# Designing a minibinder against a YqiA/YcfP family hydrolase

The target was a YqiA/YcfP family alpha/beta fold hydrolase from *Mammaliicoccus sciuri*.

Target sequence: MGWGVGREERHFLKDYSEIAQQVTQALQIESQNVVYCGSSAGGFMSMYLATLHKGTTAVVNNPQCYVDRYDKVNVEKLYNKIFPNRSRDYIKKQYALRLSITSLFRKQKYVPKIYYIQNRLCETDMTRHFDPFCSFLNKYEINSSNIKFILYNNKKLGHNPISREATVNFVNQVLEDKLVIAEF

Starting binder: MKRIELDLGDLSISVSSGDARIVIEASDGRLVFFFFPSFDDSDETEELLELAKEVLEEIRRRIR

Structure prediction before any mutation:
């Protein structure tokens, strides 16, 4: 997974963004017609790319917003690979912009259009990502007018995303600007 | 395994490395990137990045 954090000396999400922007340009597609879509770590990557590629949209389902709030065992394995010989405090301080989507919003002074689809009954997502995400936006007075939250309740799914068909249908509605009042 | 499929009317490209995958779909002036990263494997994310560079070059070649 890796969240696109890359290596200490190379940030993969910046390279992904450069490629995605060049694909957009080659196909002559305007940024308002571009969507980045994913769940979990793919959701983190999608929001990141939409922030770097101004004017585009992210559609995310149960995303992580903070890499260091994922399962501690997996995070420690990742940090040992990406940031060998660095303390956790050093990593959090020096690489915050790679590890926190809301820190990126603050640095860029920009929040892209985001459809944040979240299972309210996934308590780990809510406590580790959704609630801190919203609290950060309020604390630092970040303009979140571009974010639409779509909350659903599905105990059986837990952290698992909505179906592929539902995802594709939602993305198509977003692109057609036909999303019927999806107040959840 | 690398897989690139291009259609002139609608573009649908899938690149994968292990369980990690990126799907690129373009139609009617619209473009969607779907990210399916593999669980806890940043090497597959790096391999996908290199495959995505190859996709860009193929798109440029086809549009020429």
């Amino acid at each position: 997974m890796g969240w696109g954090v890359g290596r200490e000396e190379r940030h993969f999400l910046k390279d992904y963004s450069e490629i995605a922007q060049q694909v957009t340009q080659a196909l002559q597609i305007e940024s308002q017609n571009v969507v980045y879509c994913g769940s979990s770590a793919g959701g983190f990557m999608s929001m990141y790319l939409a922030t770097l590629h101004k004017g585009t949209t992210a559609v995310v389902n149960n995303p992580q917003c903070y890499v260091d709030r994922y399962d501690k065992v997996n995070v420690e394995k990742l940090y040992n690979k990406i940031f060998p010989n660095r303390s956790r405090d050093y990593i959090k301080k020096q690489y915050a912009l790679r590890l926190s989507i809301t820190s990126l919003f603050r640095k860029q002074k920009y929040v892209p259009k985001i459809y944040y689809i979240q299972n309210r009954l996934c308590e780990t997502d809510m406590t580790r990502h959704f609630d801190p995400f919203c609290s950060f936006l309020n604390k630092y007075e970040i303009n979140s007018s571009n974010i639409k939250f779509i909350l659903y309740n599905n105990k059986k799914l837990g952290h698992n995303p909505i179906s592929r068909e539902a995802t594709v249908n939602f993305v198509n509605q977003v692109l057609e600007d036909k999303l019927v009042i999806a107040e959840f | 395994m690398k897989r690139i499929e291009l259609d002139l009317g609608d573009l649908s490209i899938s690149v994968s490395s292990g369980d990690a995958r990126i799907v690129i779909e373009a139609s009617d002036g619209r473009l969607v990137f779907f990210f399916f990263p593999s669980f806890d494997d940043s090497d597959e994310t790096e391999e996908l990045l290199e495959l995505a560079k190859e996709v860009l070059e193929e798109i440029r070649r086809r549009i020429r």

All structures and binding effects described here were computed, and would need experiments to confirm them.

## Round 1: Ser38Asp/Asp40Ala

Our model estimated that Ser38Asp/Asp40Ala left binding about unchanged. In this binder loop, Ser38 had made a backbone hydrogen bond to target Met1. Asp38 lost it, while Ala40 bonded to the backbones of target Met1 and Gly2. One anchor had apparently replaced another, and the starting design remained the incumbent, the best design so far.

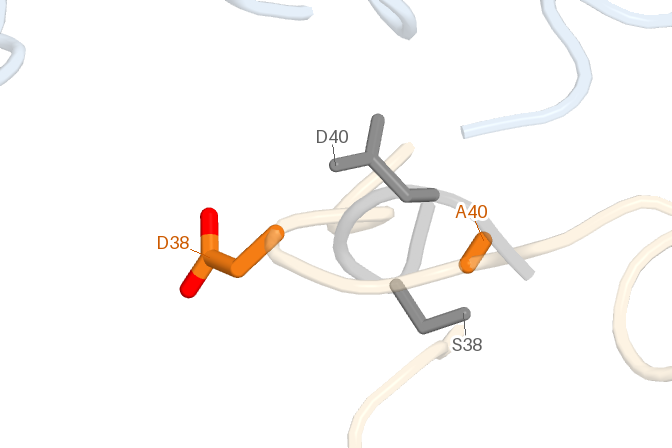
Asp40Ala and Ser38Asp, with the old binder laid onto the new pose, old side chains gray and new ones orange; target residues, blue in close-ups, are too distant to be drawn. Dashes in these pictures mark polar contacts in a single prediction; some don't hold up in repeat predictions, and the text doesn't count them.

## Round 2: Pro37Leu/Leu56Phe

For Pro37Leu/Leu56Phe, the prediction was much looser binding. The binder's loop residue Pro37 had rested against target Met1, Ala41 and Gly42. Leu37 reached only target Met45, which binder Phe35 stopped touching. On the binder helix, Phe56 kept leucine's partners, target Gln22 and Val23. Leucine may have been too bulky at 37, although neither mutation was tested alone. Both were dropped.

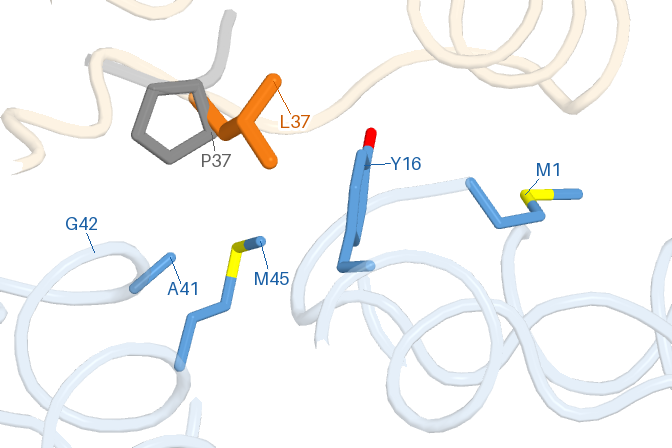
Pro37Leu with target Met1, Ala41, Gly42 and Met45.

## Round 3: Ser42Asp/Leu49Ile

The binder bearing Ser42Asp/Leu49Ile was predicted to perform like the incumbent, which stayed. Both positions lay on the binder helix. Ser42 had only grazed the target, whereas Asp42 settled against its Met1 and Lys81. Ile49 retained target Phe12, Asp15 and Tyr16, but lost Ile19 and a hydrogen bond to Tyr16. Small gains and losses may have cancelled.

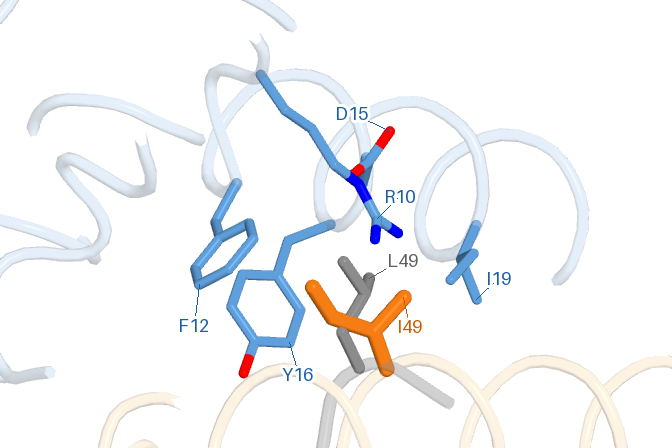
Leu49Ile with target Phe12, Asp15, Tyr16 and Ile19.

## Round 4: Phe39Gly/Asp40Ala/Leu49Ala

When Phe39Gly/Asp40Ala/Leu49Ala was introduced, predicted binding declined sharply. In the binder loop, Gly39 gave up phenylalanine's contact with target Tyr70, and Ala40 bonded to the backbone of target Met1. Binder Leu49 had spanned target Phe12, Asp15, Tyr16 and Ile19, but alanine reached only Tyr16. Removing two large nonpolar side chains plausibly left too little surface buried. The set was discarded.

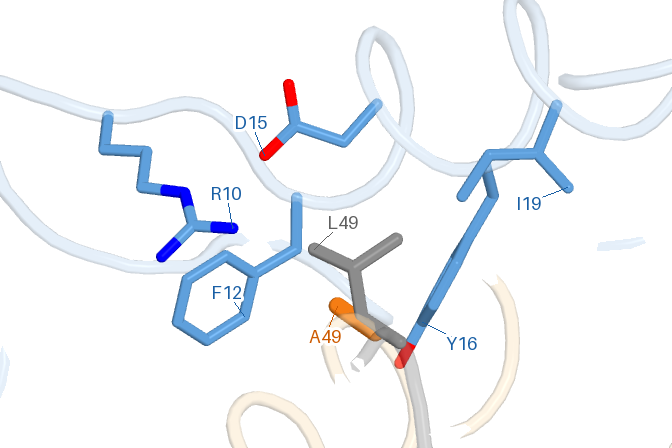
Leu49Ala with target Phe12, Asp15, Tyr16 and Ile19.

## Round 5: Leu31Ser/Ser42Ala/Leu49Ile

In a word, the forecast for Leu31Ser/Ser42Ala/Leu49Ile was worse, and by a wide margin. Leu31, on the binder's fourth strand, had nestled among target Thr24, Ile29 and Val34, with backbone hydrogen bonds to Asn33 and Val35. The pose shifted: binder Val32 took over those bonds, and Ser31 moved to target Leu175.

Ala42 hardly met the target, and Ile49 held only its Phe12 and Tyr16. Since Ile49 had been tolerated in round 3, the small, polar serine was the likelier cause. Nothing was kept.

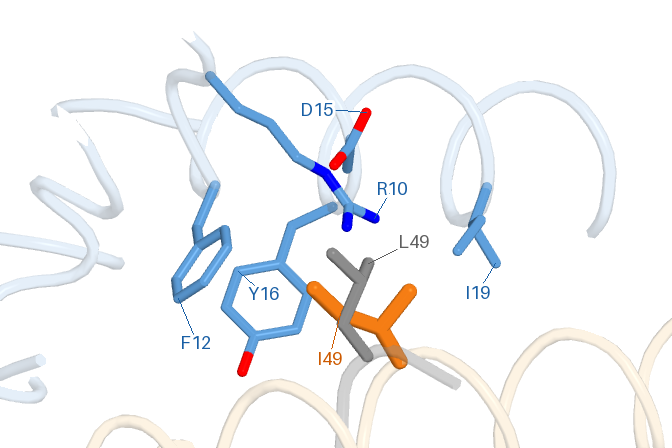
Leu49Ile with target Phe12, Asp15, Tyr16 and Ile19.

## Round 6: Ala26Ser/Arg30Glu/Glu46Ala

With Ala26Ser/Arg30Glu/Glu46Ala in place, the modelled binder fell far short of the incumbent and was set aside. It could not be placed reliably, so only the old contacts offered clues. On the binder strands, Ala26 had merely brushed the target, but Arg30 had formed a salt bridge with target Glu176. On the helix, Glu46 had paired with target Arg7 and Arg10. Reversing one charge and deleting another probably spoiled this complementarity.

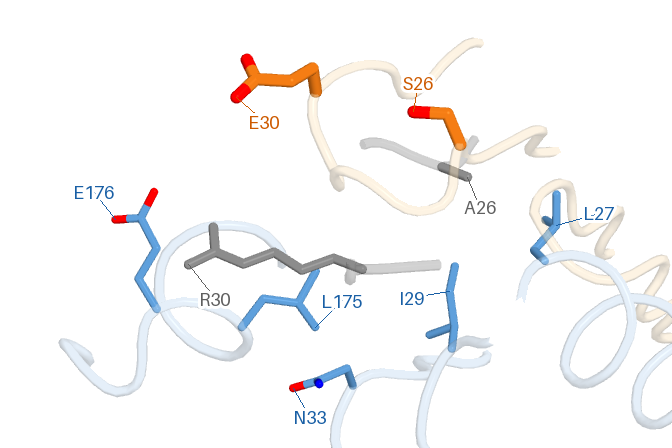
Arg30Glu and Ala26Ser, laid onto the earlier design's pose, with target Leu27, Ile29, Leu175 and Glu176.

## Round 7: Phe35Ile/Ser42Val

Our model estimated that Phe35Ile/Ser42Val boosted binding. On the binder's fourth strand, Ile35 preserved the backbone bond to target Cys37 and the contact with Met45, while trading target Tyr36 and Leu49 for Gly42. Beta-branched residues such as isoleucine generally suit strands. Val42 met target Arg7, Phe12 and Lys81, perhaps filling space that serine had left open. Either could have helped, and both entered the new incumbent.

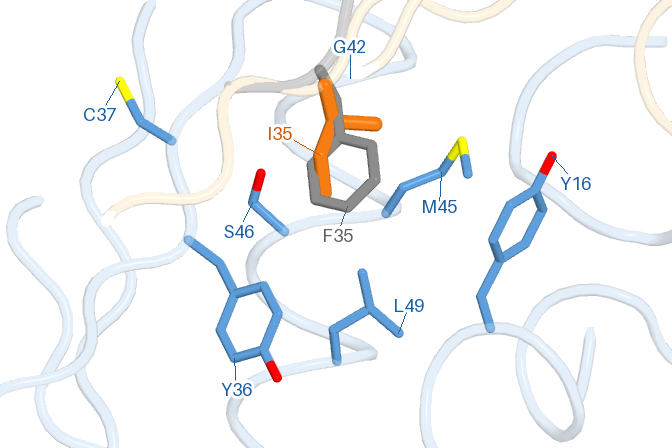
Phe35Ile with target Tyr36, Cys37, Gly42, Met45 and Leu49.

## Round 8: Phe34Leu/Leu49Tyr

As for Phe34Leu/Leu49Tyr, the binder was expected to hold the target far more loosely. On the strand, Leu34 touched target Cys37 as phenylalanine had. On the helix, Tyr49 kept target Asp15, Tyr16 and Ile19 and added Arg10. Binder Val32 lost touch with target Val35, but the contacts did not readily explain so large a drop. The incumbent stood.

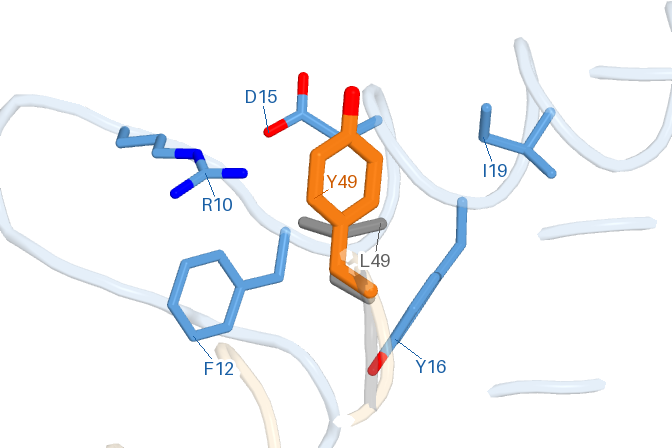
Leu49Tyr with target Arg10, Asp15, Tyr16 and Ile19.

## Round 9: Phe39Met/Ala52Ser

The binder bearing Phe39Met/Ala52Ser performed like the incumbent in the calculations. In the loop, Met39 kept phenylalanine's contacts with target Trp3 and Ala41 and added Tyr70. On the helix, Ser52 touched target Ile19 just as alanine had. Each replacement was near its predecessor in size, which may explain the tolerance. Neither was carried forward.

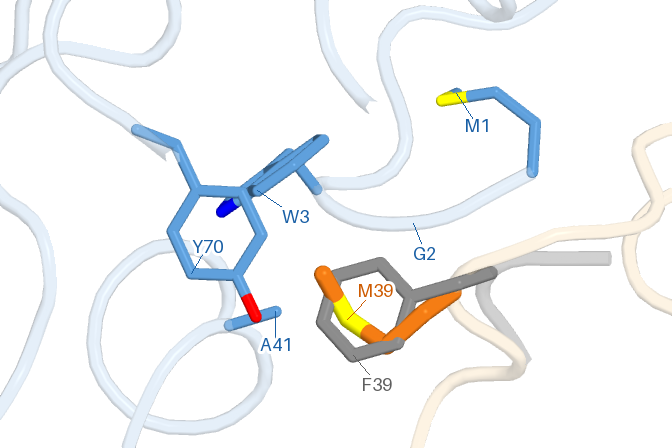
Phe39Met with target Trp3, Ala41 and Tyr70.

## Round 10: Phe33Asn/Leu49Met

When Phe33Asn/Leu49Met went into the incumbent, computed binding fell steeply, and no trustworthy complex emerged. Binder Phe33 had lain among target Ala20, Val23, Val34 and Tyr36, its backbone paired with Val35 and Cys37. A small polar amide would fill that hydrophobic site poorly. Methionine was a milder substitute for binder Leu49, beside target Asp15, Tyr16 and Ile19, but could not be excluded as a cause. Both were rejected.

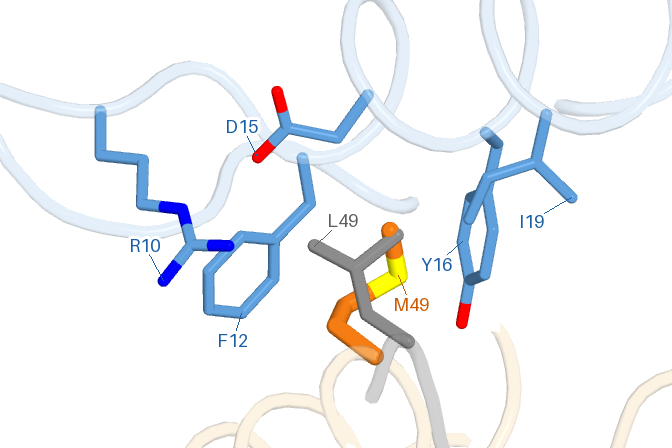
Leu49Met with target Asp15, Tyr16 and Ile19.

## Round 11: Leu31Ile/Ser38Asp/Thr45Glu

The one-word prediction for Leu31Ile/Ser38Asp/Thr45Glu was better. Ile31 lost target Leu27 but preserved the strand pairing and the contacts with Thr24, Ile29 and Val34. Asp38 had no lasting partner, and binder Phe39 took over the backbone bond to target Met1.

On the helix, Thr45 had hydrogen-bonded to the backbone of target Met1, whereas Glu45 bonded to that of Gly4. A longer carboxylate side chain may suit the amides of this glycine-rich segment, although its contribution was not isolated. All three mutations were adopted.

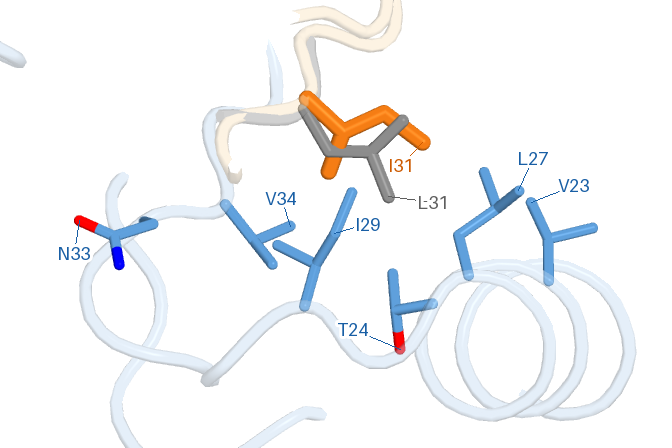
Leu31Ile with target Thr24, Leu27, Ile29, Asn33 and Val34.

## Round 12: Pro37Asp/Leu48Asn

With Pro37Asp/Leu48Asn in place, the binder was predicted to trail the incumbent badly. Asp37 kept proline's contacts with target Ala41 and Met45, lost Gly42, and hydrogen-bonded to the backbones of Gly2 and Trp3. Meanwhile binder Glu45 lost its bonds to target Gly4 and Tyr16, so the two carboxylates may have competed. Asn48, like leucine, only skimmed target Tyr16, though it is less suited to a helix. The pair was dropped.

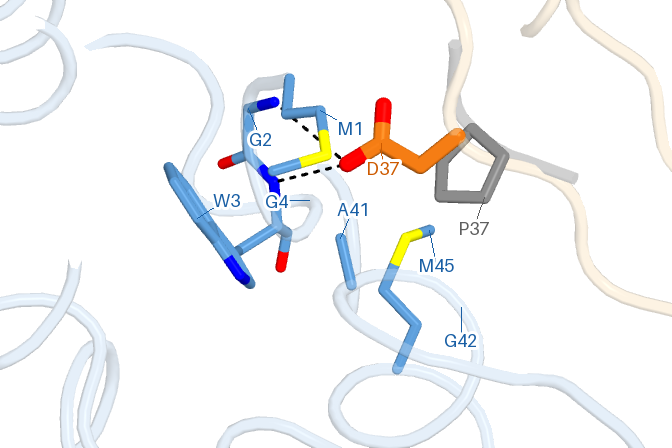
Pro37Asp with target Gly2, Trp3, Ala41, Gly42 and Met45.

## Round 13: Ile31Arg/Leu49Glu

Our model estimated that Ile31Arg/Leu49Glu greatly diminished binding, and it found no dependable arrangement for the complex. Binder Ile31 had sat against target Thr24, Ile29 and Val34, and binder Leu49 against Phe12, Asp15 and Tyr16. Burying charges at these largely nonpolar sites would be costly, and Glu49 might also have repelled target Asp15. The incumbent was retained.

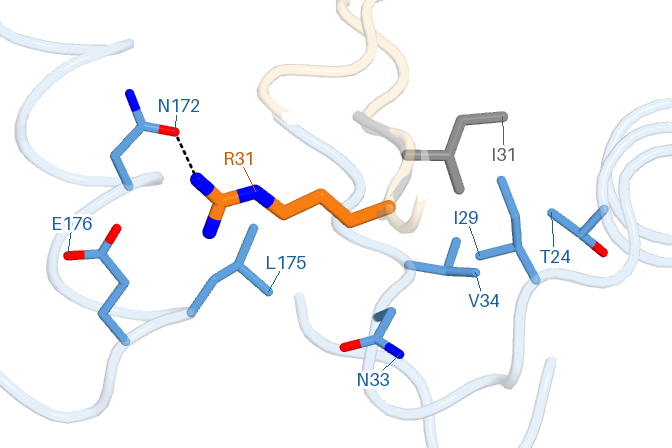
Ile31Arg with target Thr24, Ile29, Asn33 and Val34.

## Round 14: Phe33Tyr/Glu45Ala

For Phe33Tyr/Glu45Ala, the model indicated much weaker binding. Tyr33 left phenylalanine's hydrophobic site around target Ala20, Val23 and Tyr36, touching only Val35 and Cys37. The pose shifted, and binder Val32 again took over the backbone bonds to target Asn33 and Val35. The site may have had no room for a hydroxyl. However, Ala45 also gave up the bond to target Gly4, so the cause remained uncertain. Neither mutation was kept.

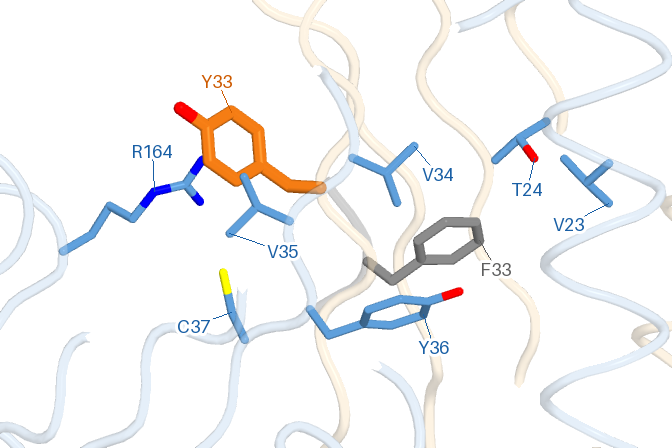
Phe33Tyr with target Val23, Val34, Val35, Tyr36 and Cys37.

## Round 15: Phe39Gly/Asp40Ala

The binder bearing Phe39Gly/Asp40Ala was predicted to outperform the incumbent, and replaced it. The backbone bond to target Met1 passed from binder position 39 to Ala40, where aspartate had made no stable contact. Gly39 itself had no steady partner, but its flexibility may have let the loop settle. The same pair had appeared in round 4, which suggested that Leu49Ala caused that loss, although the surrounding sequence had since changed.

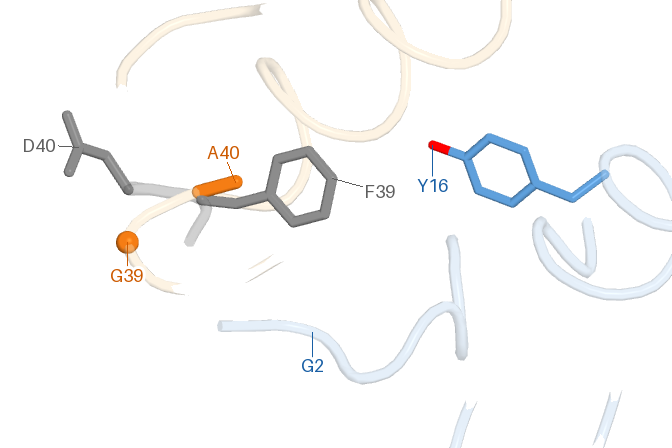
Phe39Gly and Asp40Ala with target Gly2 and Tyr16.

## Round 16: Pro37Ala/Ala52Phe

When Pro37Ala/Ala52Phe was introduced, modelled binding improved. On the binder helix, Ala52 had touched only target Ile19, while Phe52 spread across Tyr16, Ile19 and Ala20, plausibly burying more nonpolar surface. Ala37 retained only target Ala41, but neighbouring binder Asp38 gained hydrogen bonds to target Ser40 and the Ala41 backbone, perhaps because removing proline freed the loop. The two effects could not be separated, and both mutations joined the incumbent.

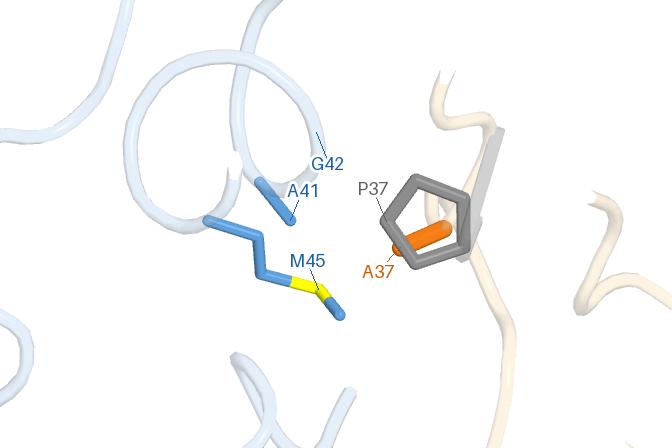
Pro37Ala with target Ala41, Gly42 and Met45.

## Round 17: Gly9Tyr/Ser14Ile

Summed up in a word, the prediction for Gly9Tyr/Ser14Ile was neutral. Binder position 9, in a loop, and position 14, on the second strand, made no persistent target contact before or after. Larger nonpolar side chains presumably had nothing on the target to cover there, and the incumbent stayed.

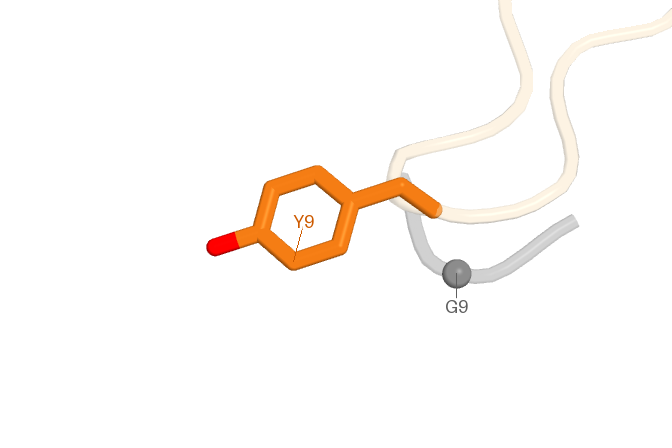
Gly9Tyr, with no target residue near enough to be drawn.

## The final design

The best design came from round 16 and combined the mutations of rounds 7, 11, 15 and 16. It was predicted to bind far better than the start, with a confidently modelled interface.

Final binder: MKRIELDLGDLSISVSSGDARIVIEASDGRIVFFIFADGADVDEEEELLELFKEVLEEIRRRIR

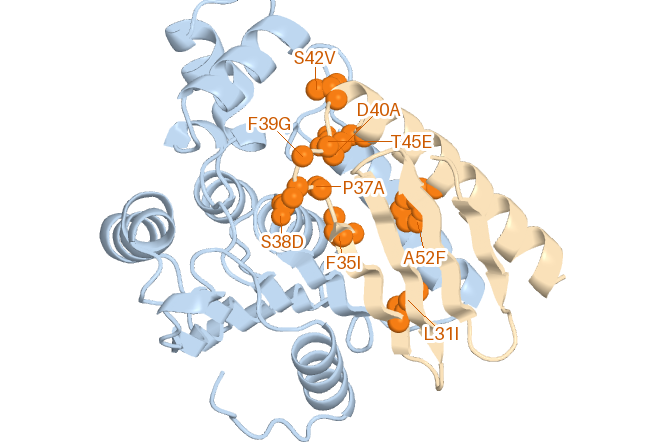
The whole final complex, with the target pale blue, the binder pale orange and side chains that differ from the start as orange spheres.

## What this target wanted from a binder

The predictions favored a binder strand paired with target Asn33, Val35 and Cys37, carrying nonpolar side chains: isoleucine or leucine at 31, phenylalanine at 33 and isoleucine at 35. Alongside it, they favored a helix with Val42, Leu49, Phe52 and Leu56 covering the target surface from Phe12 to Val23.

Around that core, the best model paired binder Arg30 with target Glu176, and binder Asp43, Glu46 and Glu50 with the basic patch of target Arg7, Arg10 and Lys81. Binder Glu45 and Ala40 held the backbone of the target's N-terminal segment, while small residues at 37 and 39 flanked a hydrogen-bonding Asp38.

Because mutations always came in groups, the warnings were inferences. The predictions argued against polar or charged residues at binder positions 31 and 33, even tyrosine at 33, and against leucine or aspartate at 37. They also argued for keeping Leu49, where only isoleucine was ever tolerated, and for preserving the salt bridges of Arg30 and Glu46.